User: The target is a phosphoribosyltransferase domain-containing protein from a Vulcanimicrobiota bacterium: MTSVPSDLRRSERTLALARCVDREYAASVPIAIAEIGPALFFLSDFVRNVEVPCEIDFLAVGGDAAARRFTTDLSRPIDGRDVLIVCDRIDDLGRMRFLLGALRERGPRSLALVSSDPLSRAAVAALGEIAIIGEVTP

The starting design is a 77-residue minibinder: MSDEELSKMLEDELEDLVENVEDEEVKEELEELLEDVDEMTASELFILTYFIRKQNPSLLRQVIREVRRRIRERRRR

Predicted structure:
Amino acid sequence: MTSVPSDLRRSERTLALARCVDREYAASVPIAIAEIGPALFFLSDFVRNVEVPCEIDFLAVGGDAAARRFTTDLSRPIDGRDVLIVCDRIDDLGRMRFLLGALRERGPRSLALVSSDPLSRAAVAALGEIAIIGEVTP
Amino acid sequence: MSDEELSKMLEDELEDLVENVEDEEVKEELEELLEDVDEMTASELFILTYFIRKQNPSLLRQVIREVRRRIRERRRR
Repeated sequence: MTSVPSDLRRSERTLALARCVDREYAASVPIAIAEIGPALFFLSDFVRNVEVPCEIDFLAVGGDAAARRFTTDLSRPIDGRDVLIVCDRIDDLGRMRFLLGALRERGPRSLALVSSDPLSRAAVAALGEIAIIGEVTP
Repeated sequence: MSDEELSKMLEDELEDLVENVEDEEVKEELEELLEDVDEMTASELFILTYFIRKQNPSLLRQVIREVRRRIRERRRR
């Protein structure tokens, strides 16, 4: 997995992330998933630059920290699939942790995060053991 | 394909898709939004056509709202 500089312009970063996906998923068809909201439009920009075959899907998380749930769920199963969670930024870490945990339980082959805005080191640490596209994870 | 070429293809496709929308309220919302089609980005056009094809009026209304918000924000600039 190749590191992407954190100081790129947004369009340059989008392209660089797409190249990382092309290399990482050369032998598979990943599913790129975005929450319904601002991330939709980054997802569109991002997948247009991805050259490997790529499926897309969408979801929405509702509720508060006490009782989160999917208010819109995926249209297809993800068991055994390579899953990319695509976001523009993480404005609610608890919601993202819930989303990632719930999807992990569905048994995807892999689960990785793609973020339009570079994630802070604190955010990366708080998300736990998830691969982040464009970041080196020893 | 350039963003301009993609936008033109999506605009043509969107006209056809909207004609076939069965939910009258959603169809009217789309027709109103399309008055501003020349202000939409390729990504906004892509997302709209995708959700029209999903045939889910509730989701599509959310997407229409997001696109409308983005257009209004650009106008304030």

Where do they meet?

Model: The site spans the target's helical residues Leu40, Phe41, Ser44, Asp45, Val47 and Arg48, strand residues Ile56, Phe58 and Thr72, and loop residues Ile36 and Gly37. The binder covers this largely hydrophobic surface with helices 3 and 4, while helix 1 reaches target Arg48. All structures and outcomes here are computed predictions, with no binding measurements behind them.

User: What does p.Phe51Leu do? Binder Phe51, in helix 3, rests against target Leu40 and Phe58.

Model: The modelled interaction gets much weaker. Leu51 keeps target Phe58 but loses Leu40, perhaps because it lacks the ring's reach.

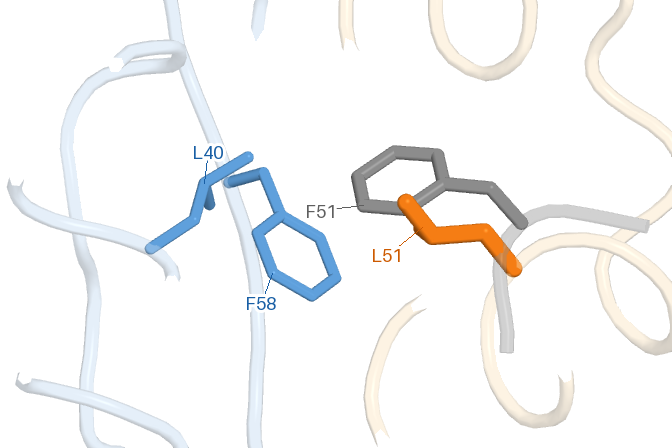
The p.Phe51Leu mutation by target Leu40 and Phe58, with the old side chain gray, the new one orange and target residues blue. The close-ups each come from a single predicted structure, whose polar contacts are dashed; only those that persist from model to model count as bonds in the text.

User: And p.Phe51Ile, replacing the same ring?

Model: This mutant scores below the starting design. Ile51 also misses target Leu40, suggesting that a branched aliphatic side chain substitutes poorly for the ring.

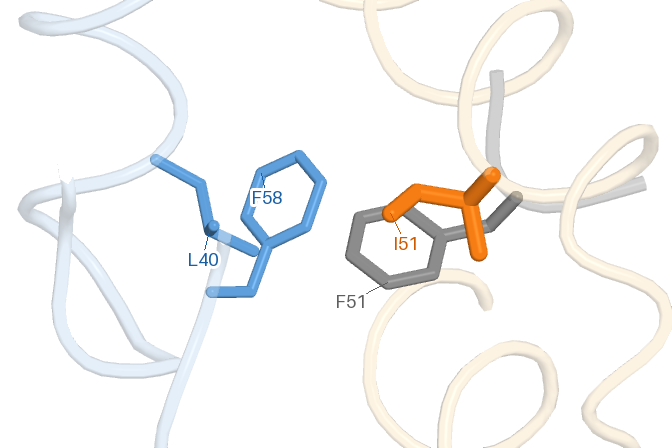
The p.Phe51Ile mutation, with target Leu40 and Phe58.

User: In helix 4, binder Glu66 lies against target Gly37 and Phe41. What about p.Glu66Leu?

Model: The modelled interface improves, making this the running best. Leu66 keeps both partners, and binder Phe51 and Leu59 gain target Ile36, though binder Gln62 loses it. Leucine probably suits this nonpolar patch better than a carboxylate, which is costly to remove from water.

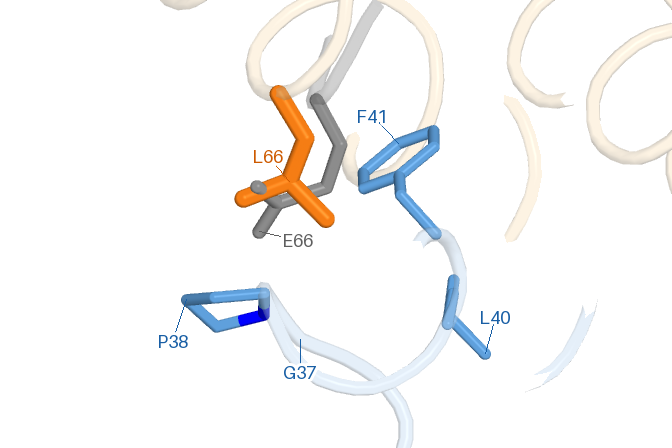
The p.Glu66Leu mutation, with target Gly37, Pro38, Leu40 and Phe41.

User: What about p.Leu6Glu with p.Ser43Ala? Binder Leu6, in helix 1, grazes target Arg48, while binder Ser43, in helix 3, hydrogen-bonds to target Ser44, Asp45 and Arg48.

Model: This mutant is expected to be a stronger binder, and both mutations are carried forward. Glu6 forms a salt bridge with target Arg48, replacing one from binder Asp3, and Ala43 trades the hydrogen bonds for packing against target Phe41. The new charge pairing may help, but this comparison cannot separate the mutations.

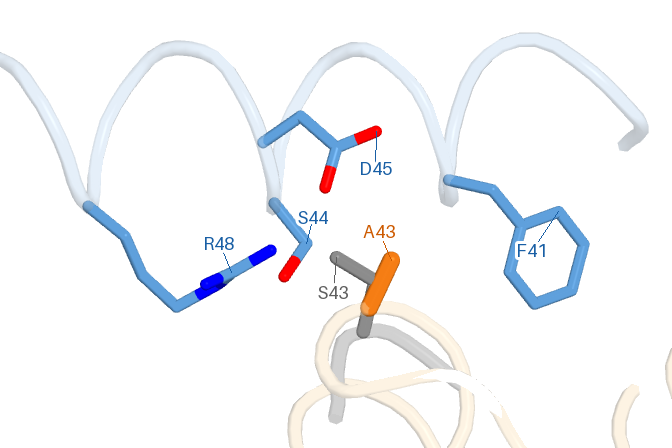
The p.Ser43Ala mutation, with target Phe41, Ser44, Asp45 and Arg48.

User: Binder Gln62, in helix 4, just brushes target Ile36. How does p.Gln62Glu fare?

Model: It scores level with the running best, so Gln62 stays. Glu62 sits more firmly against target Ile36, but this peripheral contact seems to matter little.

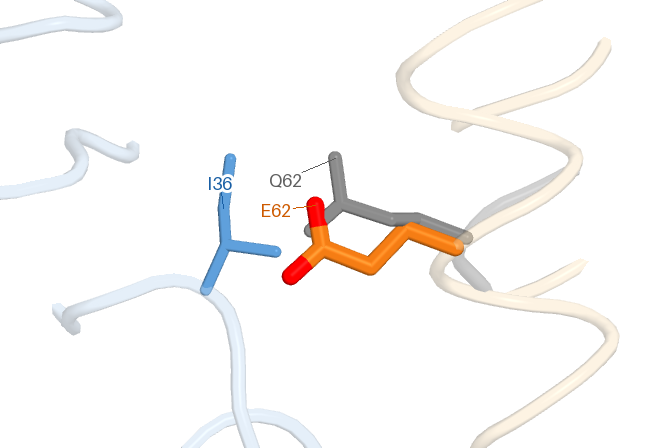
The p.Gln62Glu mutation, with target Ile36.

User: Suppose p.Ala42Met is paired with p.Phe51Leu. Binder Ala42, in helix 3, skims target Ser44 and Arg48, and Phe51 still meets target Leu40 and Phe58.

Model: The modelled interface deteriorates. Met42 reaches target Arg48, but Leu51 again loses target Leu40, and binder Ile47 slips off target Leu40 and Ser44. Given its earlier result alone, Leu51 is the likelier cause.

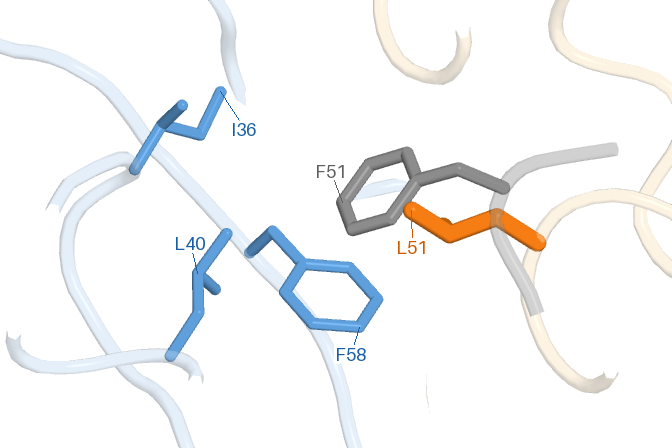
The p.Phe51Leu mutation, with target Ile36, Leu40 and Phe58.

User: What happens with p.Ala43His, where the binder's methyl group touches target Phe41?

Model: The mutant scores far below the running best. His43 hydrogen-bonds to target Ser44 and touches Asp45, but leaves Phe41, while binder Phe46 loses target Arg48. The ring may be too bulky for this spot.

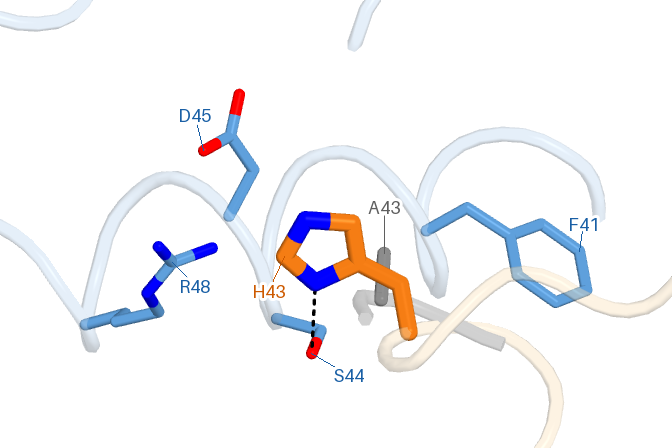
The p.Ala43His mutation, with target Phe41, Ser44, Asp45 and Arg48.

User: And p.Leu59Val? Binder Leu59, in helix 4, lightly touches target Ile36 and Thr72.

Model: The modelled interaction is essentially unchanged, and Leu59 stays. Val59 settles against target Ile36, so either hydrophobic side chain appears adequate.

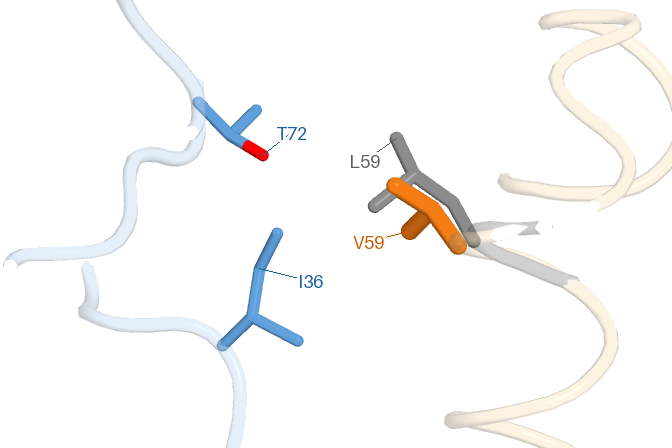
The p.Leu59Val mutation, with target Ile36 and Thr72.

User: How about p.Phe51Glu with p.Arg70Lys? Binder Phe51 contacts target Leu40 and Phe58, and binder Arg70, in helix 4, leans on target Phe41.

Model: This is expected to be a much weaker binder. No reliable bound arrangement emerges, so its contacts are unknown. A charge facing hydrophobic residues is a plausible problem, though Lys70 could contribute.

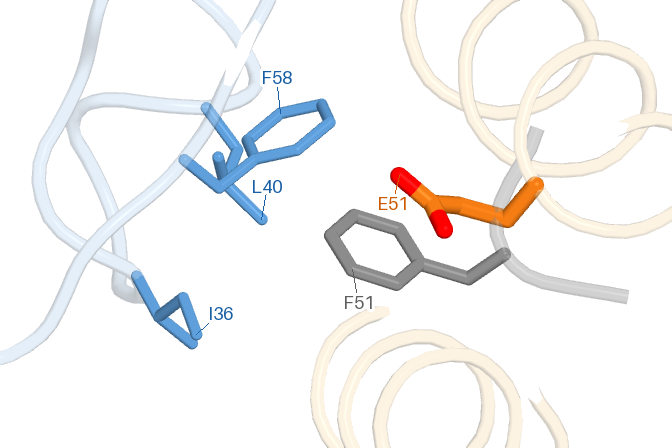
The p.Phe51Glu mutation, with target Ile36, Leu40 and Phe58.

User: What if p.Phe51Ala removes that ring from between target Leu40 and Phe58?

Model: It scores about the same as the running best, which keeps Phe51. Ala51 only grazes target Phe58, but binder Lys54 now hydrogen-bonds to the backbone of target Ile56 and touches Asp57. These contacts may compensate, so size alone does not explain position 51.

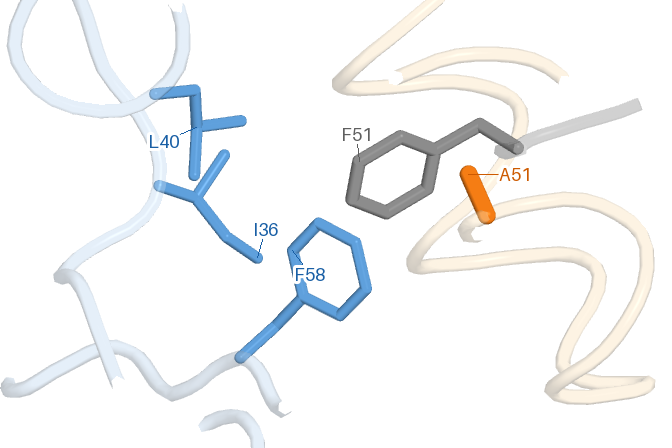
The p.Phe51Ala mutation, with target Ile36, Leu40 and Phe58.

User: Consider p.Glu44Tyr with p.Leu66Ile. Binder Glu44, in helix 3, touches target Phe41, and binder Leu66 covers target Gly37 and Phe41.

Model: The modelled interface deteriorates sharply. Both positions keep their partners, and Ile66 adds target Ile36 and Leu40. However, binder Glu6 loses its salt bridge and binder Ala43 leaves target Phe41. Either mutation might be disturbing the fit.

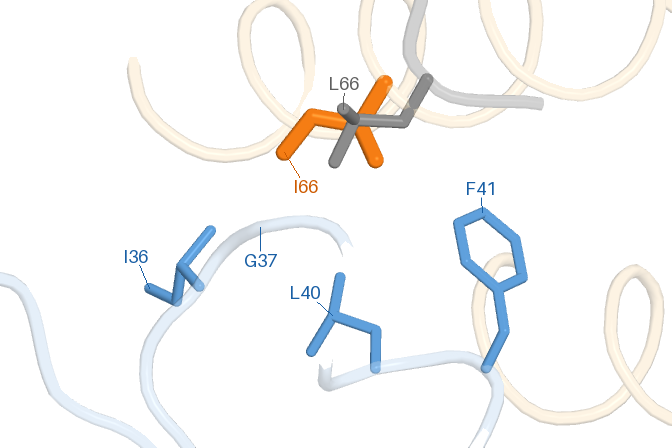
The p.Leu66Ile mutation, with target Ile36, Gly37, Leu40 and Phe41.

User: What about p.Ala43Ser with p.Arg77Gln? Binder Ala43 touches target Phe41, while the binder's terminal Arg77 has no lasting contact.

Model: The modelled interaction holds steady, and neither mutation is kept. Ser43 contacts target Phe41 as alanine does, and Gln77 stays unengaged. Either small residue seems acceptable at 43, hinting that Glu6 accounts for the earlier gain.

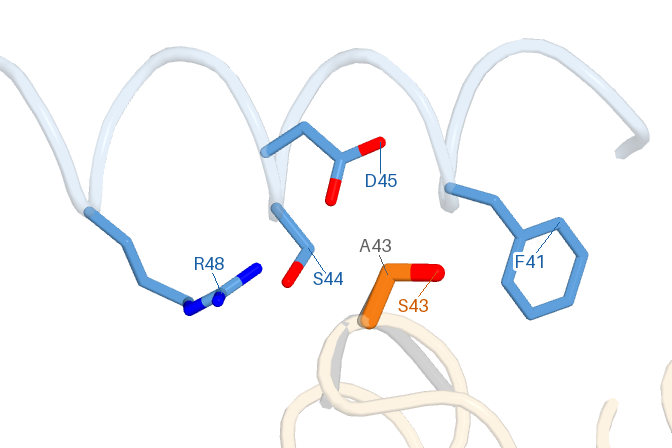
The p.Ala43Ser mutation, with target Phe41, Ser44, Asp45 and Arg48.

User: And p.Leu66Asp with p.Arg70Ile? Both binder residues meet target Phe41, and Leu66 also meets target Gly37.

Model: The pair scores far below the running best. Both still touch target Phe41, but Asp66 loses Gly37. A carboxylate here probably hurts, as the Glu66 comparison suggests, although Ile70's share is unknown.

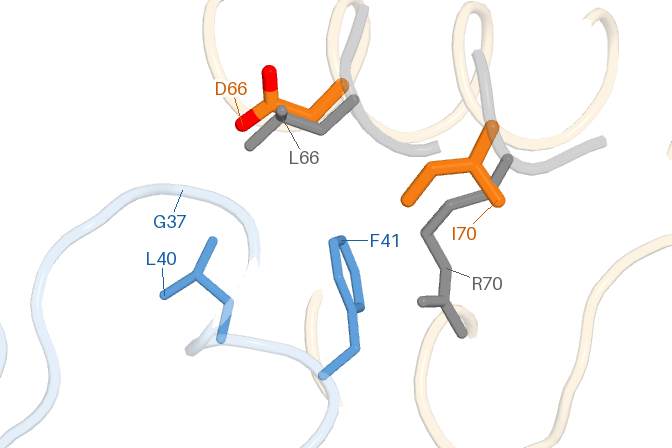
The p.Leu66Asp and p.Arg70Ile mutations, with target Gly37, Leu40 and Phe41.

User: What of p.Leu66Ile with p.Val67Met? Binder Leu66 sits over target Gly37 and Phe41, and neighbouring Val67 also touches that ring.

Model: The modelled interaction gets weaker. Ile66 exchanges target Gly37 for Ile36, and both new residues keep Phe41. Isoleucine's branching near the backbone may suit this helix less well, but it is never tested alone.

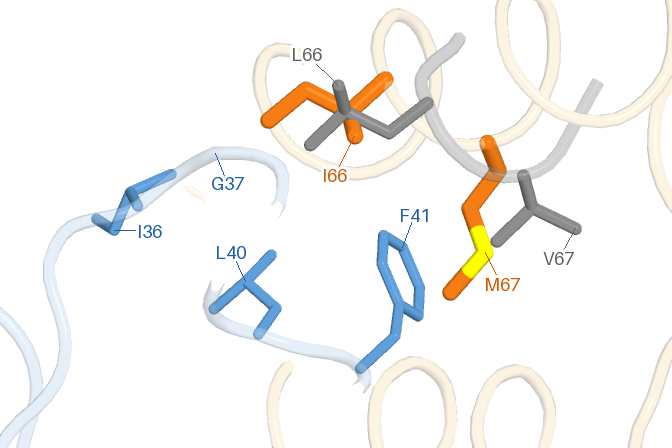
The p.Leu66Ile and p.Val67Met mutations, with target Ile36, Gly37, Leu40 and Phe41.

User: Binder Tyr50, in helix 3, lies against target Ile56 and Phe58. What does p.Tyr50Ala do?

Model: It scores above the running best and takes its place. Ala50 keeps only target Phe58, but binder Lys54 now reaches that ring too, and binder Phe51 and Leu59 regain target Ile36. Removing the bulky tyrosine may let its neighbours settle closer.

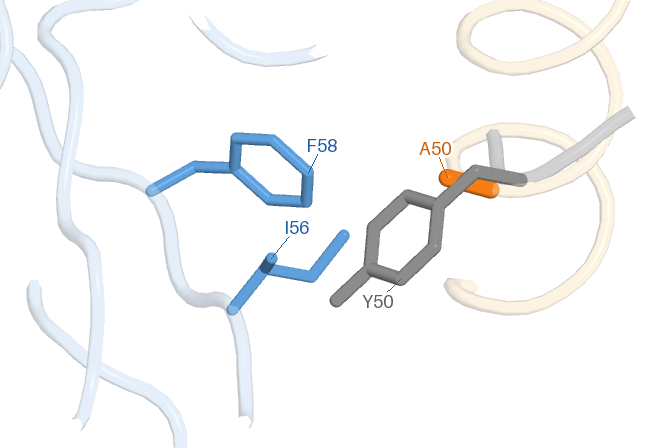
The p.Tyr50Ala mutation, with target Ile56 and Phe58.

User: How does p.Glu44Lys fare, given that binder Glu44 rests on target Phe41?

Model: A much weaker binder is expected. The prediction finds no dependable placement on the target. Charge reversal may be responsible, but Glu44's contact with a neutral ring does not explain it.

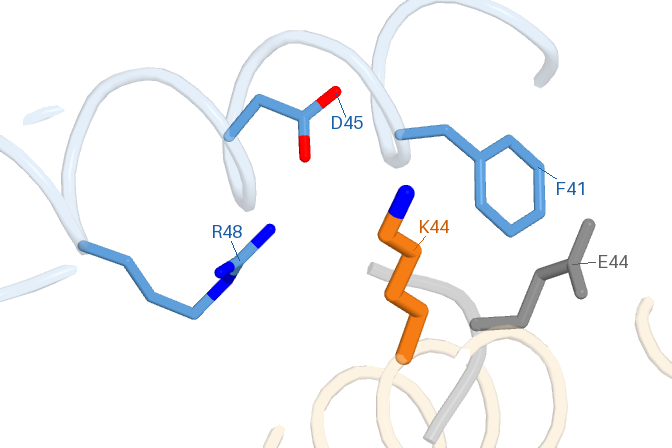
The p.Glu44Lys mutant laid onto the earlier design's pose, with target Phe41, Asp45 and Arg48.

User: What about p.Ala43His with p.Ile47Val? Binder Ala43 touches target Phe41, and binder Ile47, a helical turn along, contacts target Leu40, Phe41 and Ser44.

Model: The modelled interface deteriorates badly, leaving the docking uncertain. His43 fares poorly alone and could account for this, so valine's effect is unresolved.

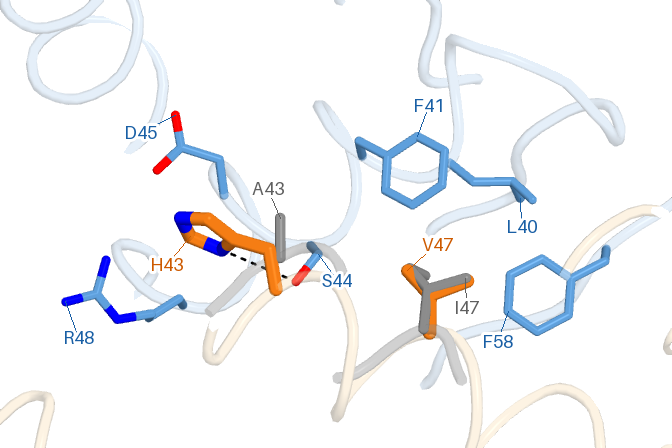
The p.Ala43His and p.Ile47Val mutations, with target Leu40, Phe41, Ser44, Asp45, Arg48 and Phe58.

User: And p.Ala42Pro, where the binder's alanine skims target Ser44 and Arg48?

Model: The modelled interaction hardly changes, so Ala42 stays. Pro42 makes the same faint contacts. Proline is probably tolerated because this position is near the start of helix 3.

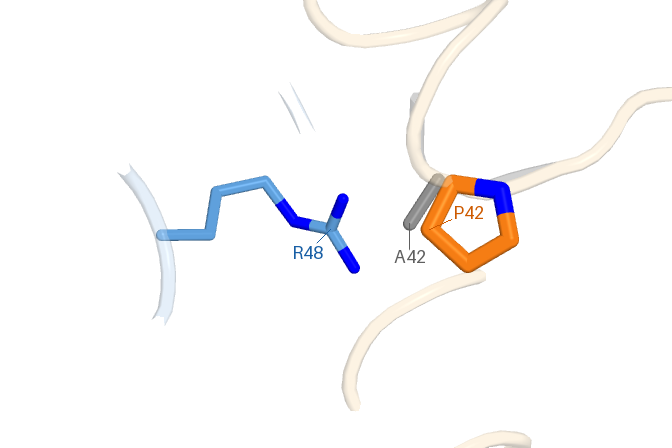
The p.Ala42Pro mutation, with target Arg48.

User: Which design comes out best overall?

Model: The one carrying p.Leu6Glu, p.Ser43Ala, p.Tyr50Ala and p.Glu66Leu, which scores far above the start and has a confidently predicted interface: MSDEEESKMLEDELEDLVENVEDEEVKEELEELLEDVDEMTAAELFILTAFIRKQNPSLLRQVIRLVRRRIRERRRR

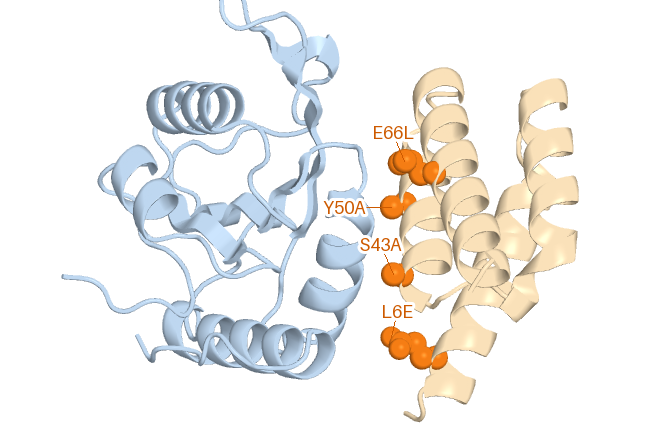
The whole final complex, with the target pale blue, the binder pale orange and side chains that differ from the start as orange spheres.

User: So what does this target want from a binder?

Model: The predictions favor close packing around target Phe41, supplied by binder Ala43, Glu44, Ile47, Leu66, Val67 and Arg70. They prefer leucine to glutamate at 66, and a small residue, alanine or serine, at 43. Binder Glu6 offers an acidic partner for target Arg48, while binder Phe46 covers target Ser44, Val47, Arg48 and Ile56. Facing target Phe58, they favor alanine over tyrosine at 50 and phenylalanine at 51, though alanine is tolerated there. Binder positions 42, 59 and 62 accept the single substitutions tried.

The predictions disfavor histidine at 43, lysine at 44, and leucine or isoleucine at 51. Glutamate at 51 and aspartate or isoleucine at 66 also look risky, though that evidence comes only from paired mutations.